Engineer: The target is a recombinase domain-containing protein from Phreatobacter, possibly one domain of a longer chain, and the binder is a nanobody. These are the sequences we start from.

Target: MTSGKARDDNEMARALFDGFVDAILPVIRDYLAHGTRDHAAIAEAFNARGIPCWGRERWIATDIRMVLSHGQTRQQASTR

Starting nanobody: EVQLVESGGGLVQAGGSLRLSCVASGIIVSKSILAWYRQPPGNERDWVATIIVDLTNYADSVKGRFTVSRDNAKNTLYLQMNSLEPEDTATYYCWDLRRDIWGQGTLVTVSS

The predicted pose of the binder on its target:
Amino acid sequence: MTSGKARDDNEMARALFDGFVDAILPVIRDYLAHGTRDHAAIAEAFNARGIPCWGRERWIATDIRMVLSHGQTRQQASTR
Amino acid sequence: EVQLVESGGGLVQAGGSLRLSCVASGIIVSKSILAWYRQPPGNERDWVATIIVDLTNYADSVKGRFTVSRDNAKNTLYLQMNSLEPEDTATYYCWDLRRDIWGQGTLVTVSS
Repeated sequence: MTSGKARDDNEMARALFDGFVDAILPVIRDYLAHGTRDHAAIAEAFNARGIPCWGRERWIATDIRMVLSHGQTRQQASTR
Repeated sequence: EVQLVESGGGLVQAGGSLRLSCVASGIIVSKSILAWYRQPPGNERDWVATIIVDLTNYADSVKGRFTVSRDNAKNTLYLQMNSLEPEDTATYYCWDLRRDIWGQGTLVTVSS
């Protein structure tokens, strides 16, 4: 039964991460649309507003790019 | 339309505990970025805590004393406040970050 539990935990973690991306991606896109194009600047705005980062204590530019890349892949899949 | 309604505020003794609720409609709490802010009398609103999915972050002044949680079935966000101090006296607001929507606030008064 341990393999079933481990697989369930992995699927839960992916679902939670996907939910995190879905919730934060529109906020990132709003920043981009309003002229904040520097990913490091968006990351610092998130830190100043206390938005938690997935897997890290604070946001850096790499985290913004990762969310954008992941969100693009999910968005393309759903439009099919 | 989106609405947030806070409740649970009141008068509490220093060292006491209180749980605030924020009932949401028009959004799904588990899919939203939500925050608690507070406004001490005569002052500006200060950030308290933010939740996204299962991740939470807290202002240093409340870390270890306050806990954010939610009940997805009731579409409700909670703020559990322990070890309350007179400096925690404020109107507490729940906030939808993306939509910039605030509740009406609930007053917490901590007496010494």

Where does the nanobody sit?

Analyst: On a largely greasy surface. Target helices supply Leu16, Gly19, Phe20, Ala23, Ile24, Pro26, Val27, Asp30 and Arg49, and a loop adds Gly50, Ile51, Pro52, Cys53 and Trp54. In the nanobody, CDR1 contributes Ile33, which lies against Ala23 and Ile24. CDR2 contributes Thr50, Ile52, Val53, Leu55 and Asn57, spread from Leu16 to the loop. CDR3 contributes Trp95, Leu97 and Arg98, and framework Trp47 rests on Gly50. Positions are counted straight along each chain, not by an antibody scheme. Structures and effects alike are computed, not measured: they are likely, but unverified, predictions from a structural model.

Engineer: The first design has one mutation, Arg98Lys in CDR3. What does the arginine do, and what happens?

Analyst: Arg98 lies against the target's Pro26 and Val27. The mutation is predicted to weaken binding, so the parent sequence stays as it is. The model offers no dependable placement for Lys98, so its new contacts are unknown. Lysine keeps the positive charge, which suggests that charge alone is not enough here.

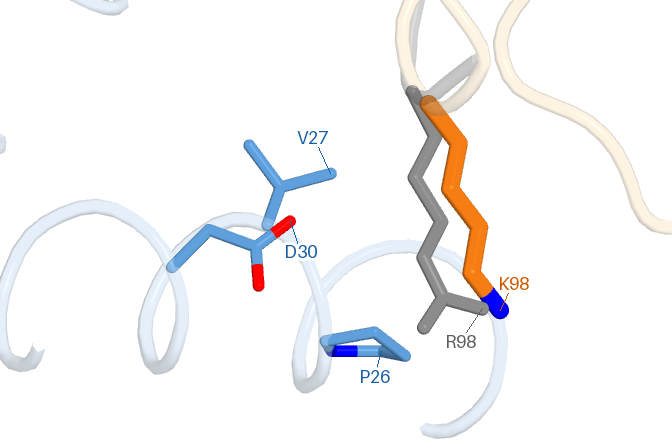
Close-up of Arg98Lys, with the variant laid onto the earlier design's pose: the old side chain is gray, the new one orange, and target residues Pro26, Val27 and Asp30 blue. Here and below, any dashes link polar atoms that lie close in one sampled model; some don't hold up in repeat predictions, and the text doesn't count them.

Engineer: The next design changes CDR2 twice, with Thr50Lys and Leu55Met. What do those residues touch?

Analyst: Thr50 sits against the target's Pro52, while Leu55 nestles among Phe20, Pro52 and Trp54. With both mutations, the modelled interface deteriorates, and the parent sequence is unchanged. Neither new side chain can be placed reliably. A charged lysine may suit this nonpolar spot poorly, but the two mutations come together, so the loss can't be assigned to either.

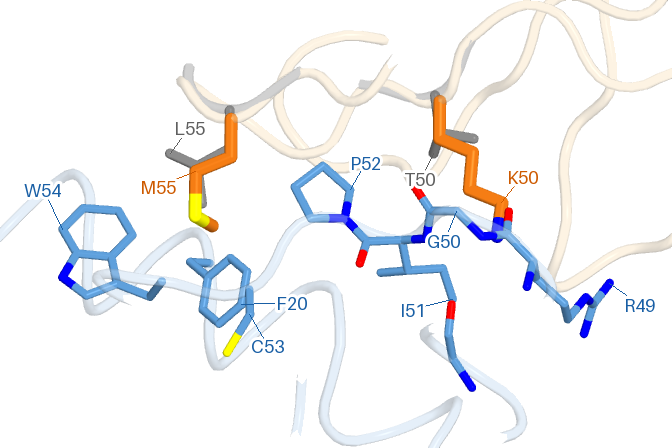
Close-up of Leu55Met and Thr50Lys, with the variant laid onto the earlier design's pose, showing target residues Phe20, Phe46, Arg49, Gly50, Ile51, Pro52, Cys53 and Trp54.

Engineer: Now Leu34Met in CDR1 is paired with Thr56Ile in CDR2. Does either residue touch the target?

Analyst: Hardly. Leu34 has no lasting contact with it, and Thr56 only grazes Pro52. Together, the mutations are predicted to strengthen binding, so Met34 and Ile56 both enter the parent sequence. Their own contacts look the same as before; the visible gain is at the binder's Thr50, which now also rests against Gly50 and Ile51. The effect may therefore be indirect, and this design can't say which mutation is responsible.

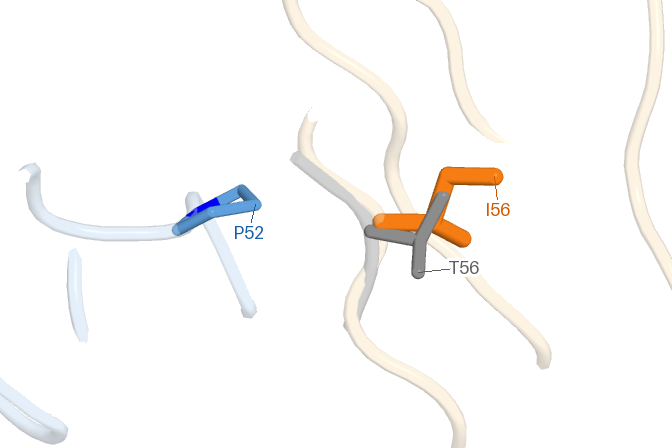
Close-up of Thr56Ile beside the target's Pro52.

Engineer: Asp54Val is next, also in CDR2. What is the aspartate doing?

Analyst: Very little: it brushes the target's Leu16. The modelled interaction gets much stronger with valine, and Val54 joins the parent sequence. It now sits firmly against Leu16. The likely reason is that a nonpolar side chain suits a leucine better than a charged one does.

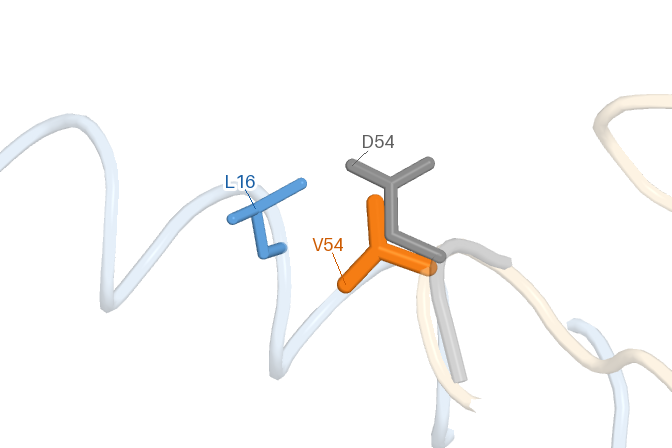
Close-up of Asp54Val with the target's Leu16.

Engineer: Back to position 98, this time with Arg98Leu. Has the arginine's role changed in the current parent?

Analyst: In this model it still lies against Pro26 and Val27, and it also forms a salt bridge with the target's Asp30. Leucine is predicted to weaken binding severely, so Arg98 stays. Leu98 keeps both nonpolar contacts but can't form the salt bridge, which is the probable cause. The binder's Thr50 also loses its contact with Gly50.

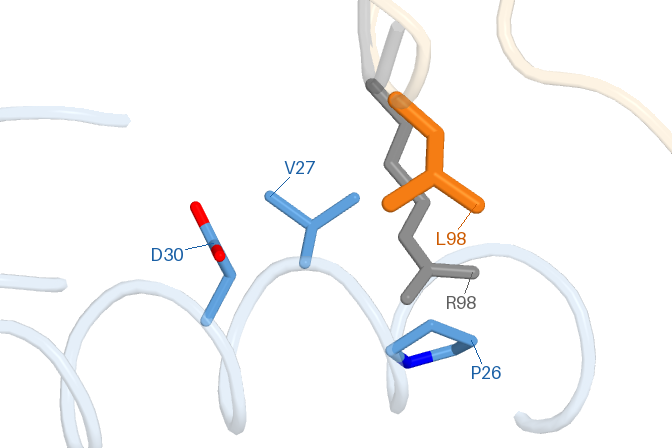
Close-up of Arg98Leu with the target's Pro26, Val27 and Asp30.

Engineer: And Arg98Lys again, now that the parent has Met34, Ile56 and Val54? Lysine could in principle keep a charge near Asp30.

Analyst: The arginine it replaces has the same three partners: Pro26, Val27 and Asp30. The modelled interface deteriorates sharply, and the parent sequence keeps its arginine. Lys98 holds no lasting contact with the target, so the salt bridge and the packing both vanish. The right charge evidently does not guarantee the contact; arginine's larger end group may be what suits this spot.

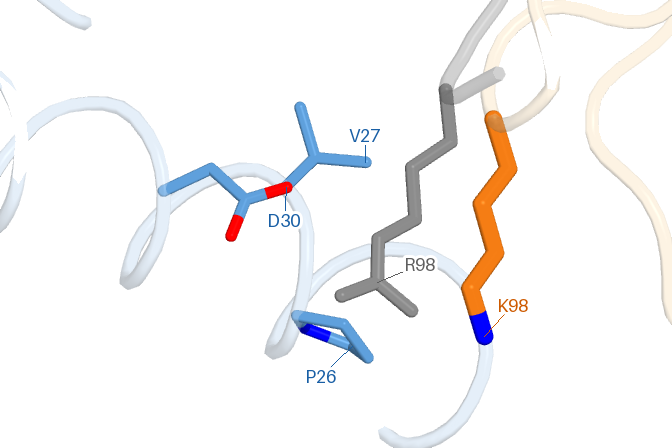
Close-up of Arg98Lys in the later parent, with the target's Pro26, Val27 and Asp30.

Engineer: Ile56Thr restores the original residue at position 56 while leaving Met34 in place. What does that tell us?

Analyst: Ile56 itself only skims Pro52. Going back to threonine is predicted to weaken binding, so Ile56 remains. Thr56 skims Pro52 just as lightly, but nearby Thr50 loses its hydrogen bond to the backbone of Arg49 and its contacts with Gly50 and Ile51. This isolates a benefit of Ile56 in the current parent, apparently through its neighbor. Met34's own share is still unknown.

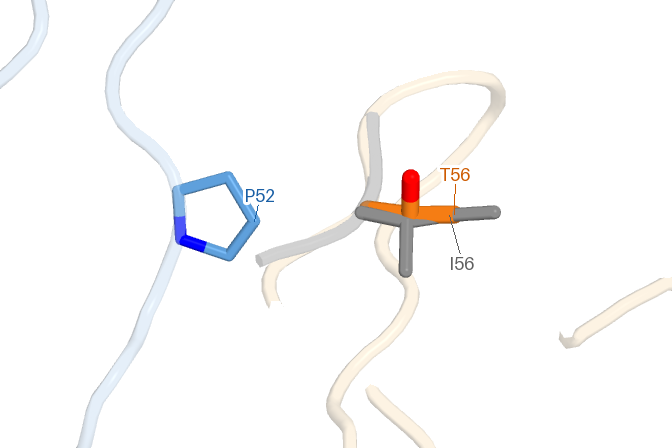
Close-up of Ile56Thr beside the target's Pro52.

Engineer: The following design combines Ile33Met in CDR1 with Leu55Ile in CDR2. Both swap one nonpolar residue for another. What is at stake?

Analyst: Ile33 rests on the target's Ala23 and Ile24, and Leu55 on Phe20, Pro52 and Trp54. The modelled interaction gets much weaker, and neither mutation is kept. No trustworthy placement emerges for either residue. Greasiness is preserved at both positions, so side-chain shape may matter, but the pair leaves open which position is to blame.

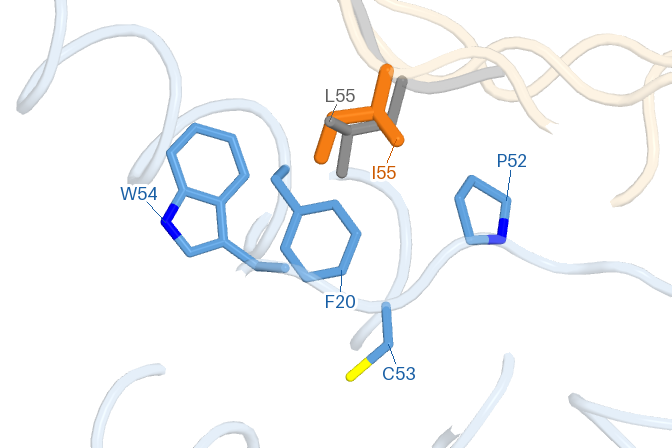
Close-up of Leu55Ile with the target's Phe20, Pro52, Cys53 and Trp54.

Engineer: Trp95Gln removes a large aromatic side chain from CDR3. What does the tryptophan contact?

Analyst: It lies against the target's Arg49. With glutamine, the modelled interface improves, and Gln95 enters the parent sequence. Yet Gln95 merely grazes Arg49, so the listed contacts don't explain the gain. What can be said is that a large aromatic residue isn't needed here.

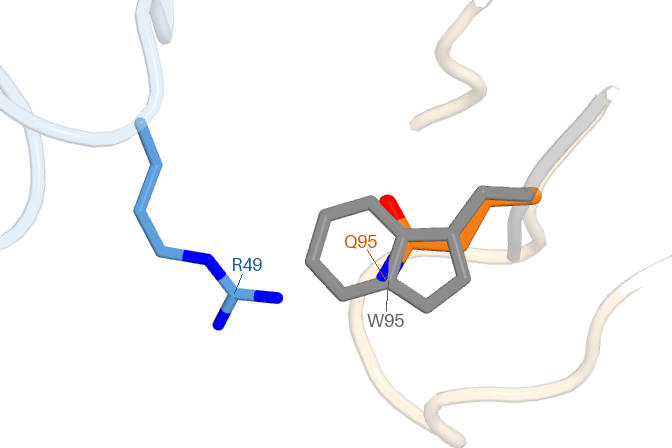
Close-up of Trp95Gln with the target's Arg49.

Engineer: Two positions along, Leu97Pro. What would the leucine give up?

Analyst: Its contacts with the target's Arg49 and Ile51. The mutation is predicted to weaken binding greatly, so Leu97 stays. Pro97 has a hydrogen bond from its own backbone to Arg49, but no longer covers Ile51. Losing that nonpolar contact is a likely part of the cause, and proline's rigidity may add to it.

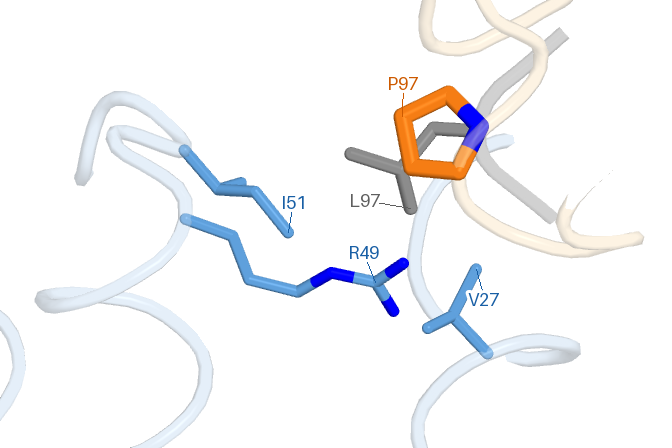
Close-up of Leu97Pro with the target's Val27, Arg49 and Ile51.

Engineer: Asn57Tyr puts a larger side chain at the edge of CDR2. What does asparagine do there?

Analyst: Its side chain hydrogen-bonds to the backbone of the target's Gly50, and it also sits against Pro52. The modelled interaction gets weaker with tyrosine, and Asn57 is retained. This is a surprise on contacts alone: Tyr57 lies against Ile51 and Pro52 and hydrogen-bonds to the backbone of Cys53, Arg56 and Glu57. On the other side of the ledger, the bond to Gly50 disappears and Thr50 loses Ile51. Those losses may outweigh the gains, though the contacts don't settle it.

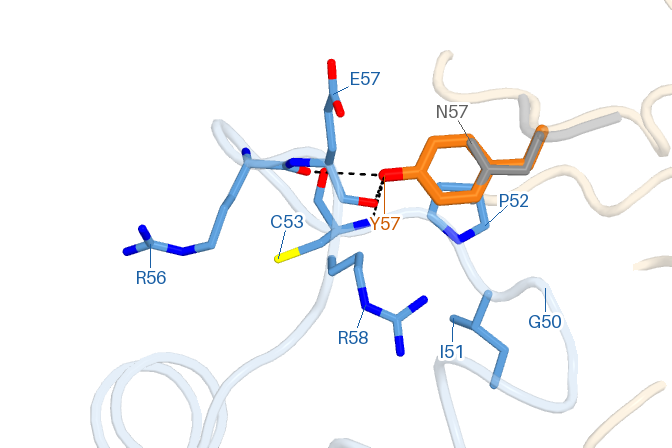
Close-up of Asn57Tyr with the target's Gly50, Ile51, Pro52, Cys53, Arg56, Glu57 and Arg58.

Engineer: Position 97 again, with the gentler Leu97Ile. Same starting contacts?

Analyst: Yes, Arg49 and Ile51. The predicted binding is essentially unchanged, and the parent sequence keeps leucine. Ile97 still rests on Ile51 but not on Arg49. A similar nonpolar side chain seems able to do the job, which would make the Ile51 contact the more important of the two.

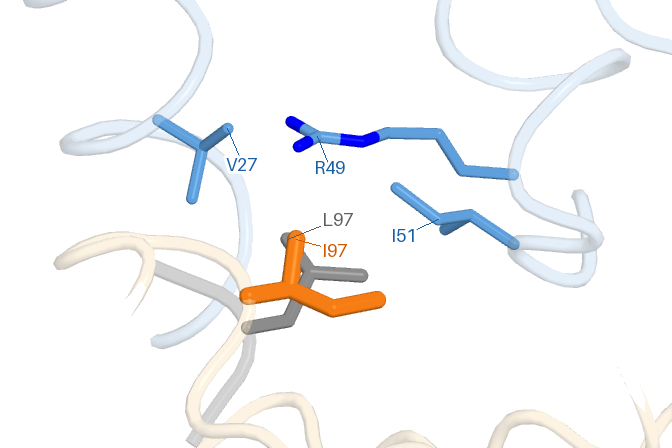
Close-up of Leu97Ile with the target's Val27, Arg49 and Ile51.

Engineer: Next come Ile33Phe in CDR1 and Arg98Ile in CDR3, together. What do they replace?

Analyst: Ile33 covers Ala23 and Ile24; Arg98 covers Pro26 and Val27 and pairs with Asp30. The double mutation is predicted to weaken binding severely, so both original residues stay. The model can't place either replacement with confidence. Isoleucine has no charge to offer Asp30, which is a probable contributor, but Phe33's effect can't be separated from it.

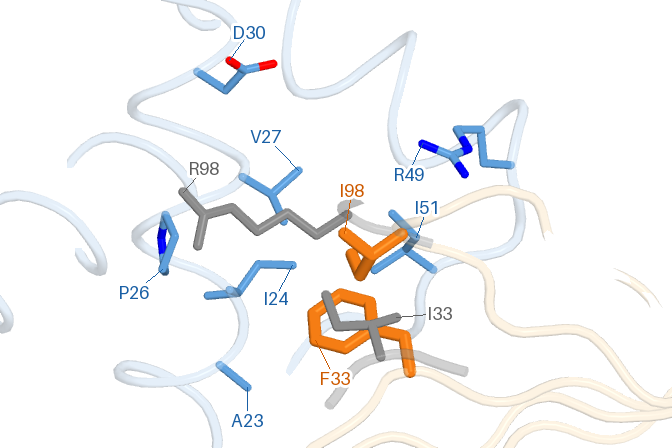
Close-up of Ile33Phe and Arg98Ile with the target's Ala23, Ile24, Pro26, Val27, Asp30, Arg49 and Ile51.

Engineer: Another pair, both in CDR3: Leu97Ser and Arg98Pro. What changes hands?

Analyst: Leu97 brings its contacts with Arg49 and Ile51, and Arg98 its packing on Pro26 and Val27 plus the salt bridge to Asp30. The modelled interface deteriorates badly, and the parent sequence stands. Ser97 hydrogen-bonds to Arg49 through both backbone and side chain, while Pro98 touches only Val27. The binder's Val53 also drops its contact with Gly19. The new polar bonds apparently don't make up for the lost nonpolar contact and salt bridge, though the shares of the two mutations remain unknown.

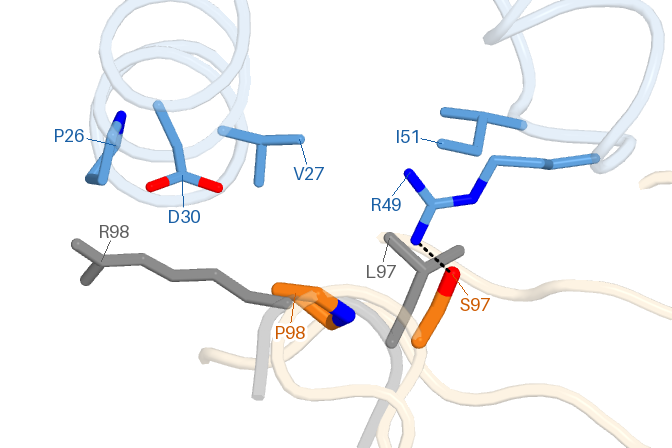
Close-up of Leu97Ser and Arg98Pro with the target's Pro26, Val27, Asp30, Arg49 and Ile51.

Engineer: Lys31Arg and Ile33Tyr now alter CDR1 together. Is Lys31 important to the contact?

Analyst: It only grazes Ala23, whereas Ile33 sits squarely on Ala23 and Ile24. The modelled interaction gets much weaker, and both mutations are dropped. Neither new residue has a reliable position. Since Lys31Arg preserves charge, the polar group and bulk of Tyr33 are the likelier problem, but that is a guess the pair can't confirm.

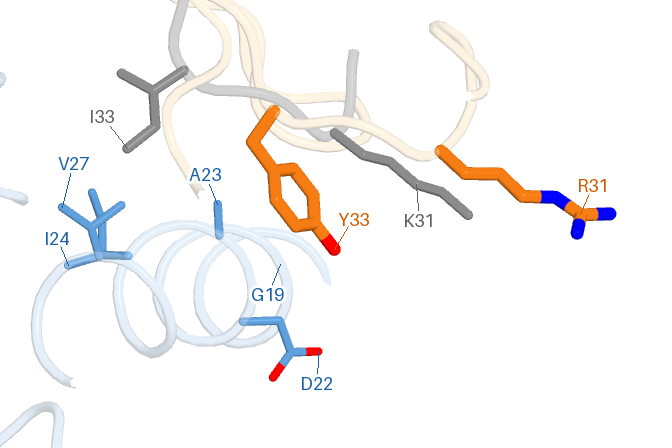
Close-up of Ile33Tyr and Lys31Arg with the target's Gly19, Asp22, Ala23, Ile24 and Val27.

Engineer: And Thr50Ile, on its own in CDR2? The surroundings look greasy enough for isoleucine.

Analyst: Thr50 does rest on Gly50, Ile51 and Pro52, but its side chain also hydrogen-bonds to the backbone of the target's Arg49. The mutation is predicted to weaken binding greatly, so threonine stays. Ile50 keeps Gly50 and Pro52 but loses Ile51 and the hydrogen bond. That lost bond is the likeliest reason, since isoleucine's side chain can't form one.

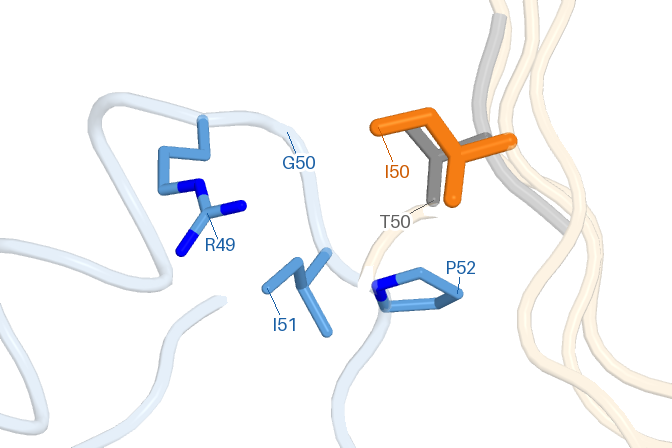
Close-up of Thr50Ile with the target's Arg49, Gly50, Ile51 and Pro52.

Engineer: Which sequence comes out best overall?

Analyst: The parent sequence as it now stands, carrying Leu34Met, Thr56Ile, Asp54Val and Trp95Gln. It is predicted to bind far better than the starting nanobody, and its modelled interface is confident.

Best design: EVQLVESGGGLVQAGGSLRLSCVASGIIVSKSIMAWYRQPPGNERDWVATIIVVLINYADSVKGRFTVSRDNAKNTLYLQMNSLEPEDTATYYCQDLRRDIWGQGTLVTVSS

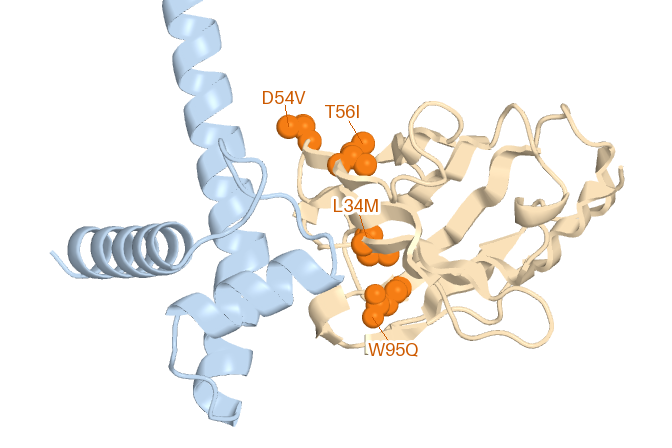
The whole final complex, with the target pale blue, the binder pale orange, and the side chains that differ from the start shown as orange spheres.

Engineer: So what does this target want from a binder?

Analyst: The predictions favor a nonpolar surface with a few well-placed polar contacts. In CDR2, position 54 wants a small nonpolar residue such as valine against Leu16, not aspartate. Position 50 wants threonine, which combines packing with a hydrogen bond to Arg49's backbone; isoleucine loses that bond. Isoleucine at 56 is favored over threonine, seemingly by supporting Thr50, and asparagine at 57 over tyrosine, despite tyrosine's extra contacts.

In CDR3, position 98 wants arginine, to lie against Pro26 and Val27 and pair with Asp30. Leucine and lysine each fall short there on their own. Position 97 wants leucine or isoleucine against Ile51, and proline is best avoided. Position 95 does better with glutamine than tryptophan, for reasons the contacts don't show.

Other lessons are less certain. Keeping Ile33 on Ala23 and Ile24, and Leu55 among Phe20, Pro52 and Trp54, looks prudent, but every change at those positions came with another mutation. Met34's contribution is never isolated either. Ile52, Val53 and Trp47 also line the modelled interface, but no design alters them, so their importance is inferred from contacts alone.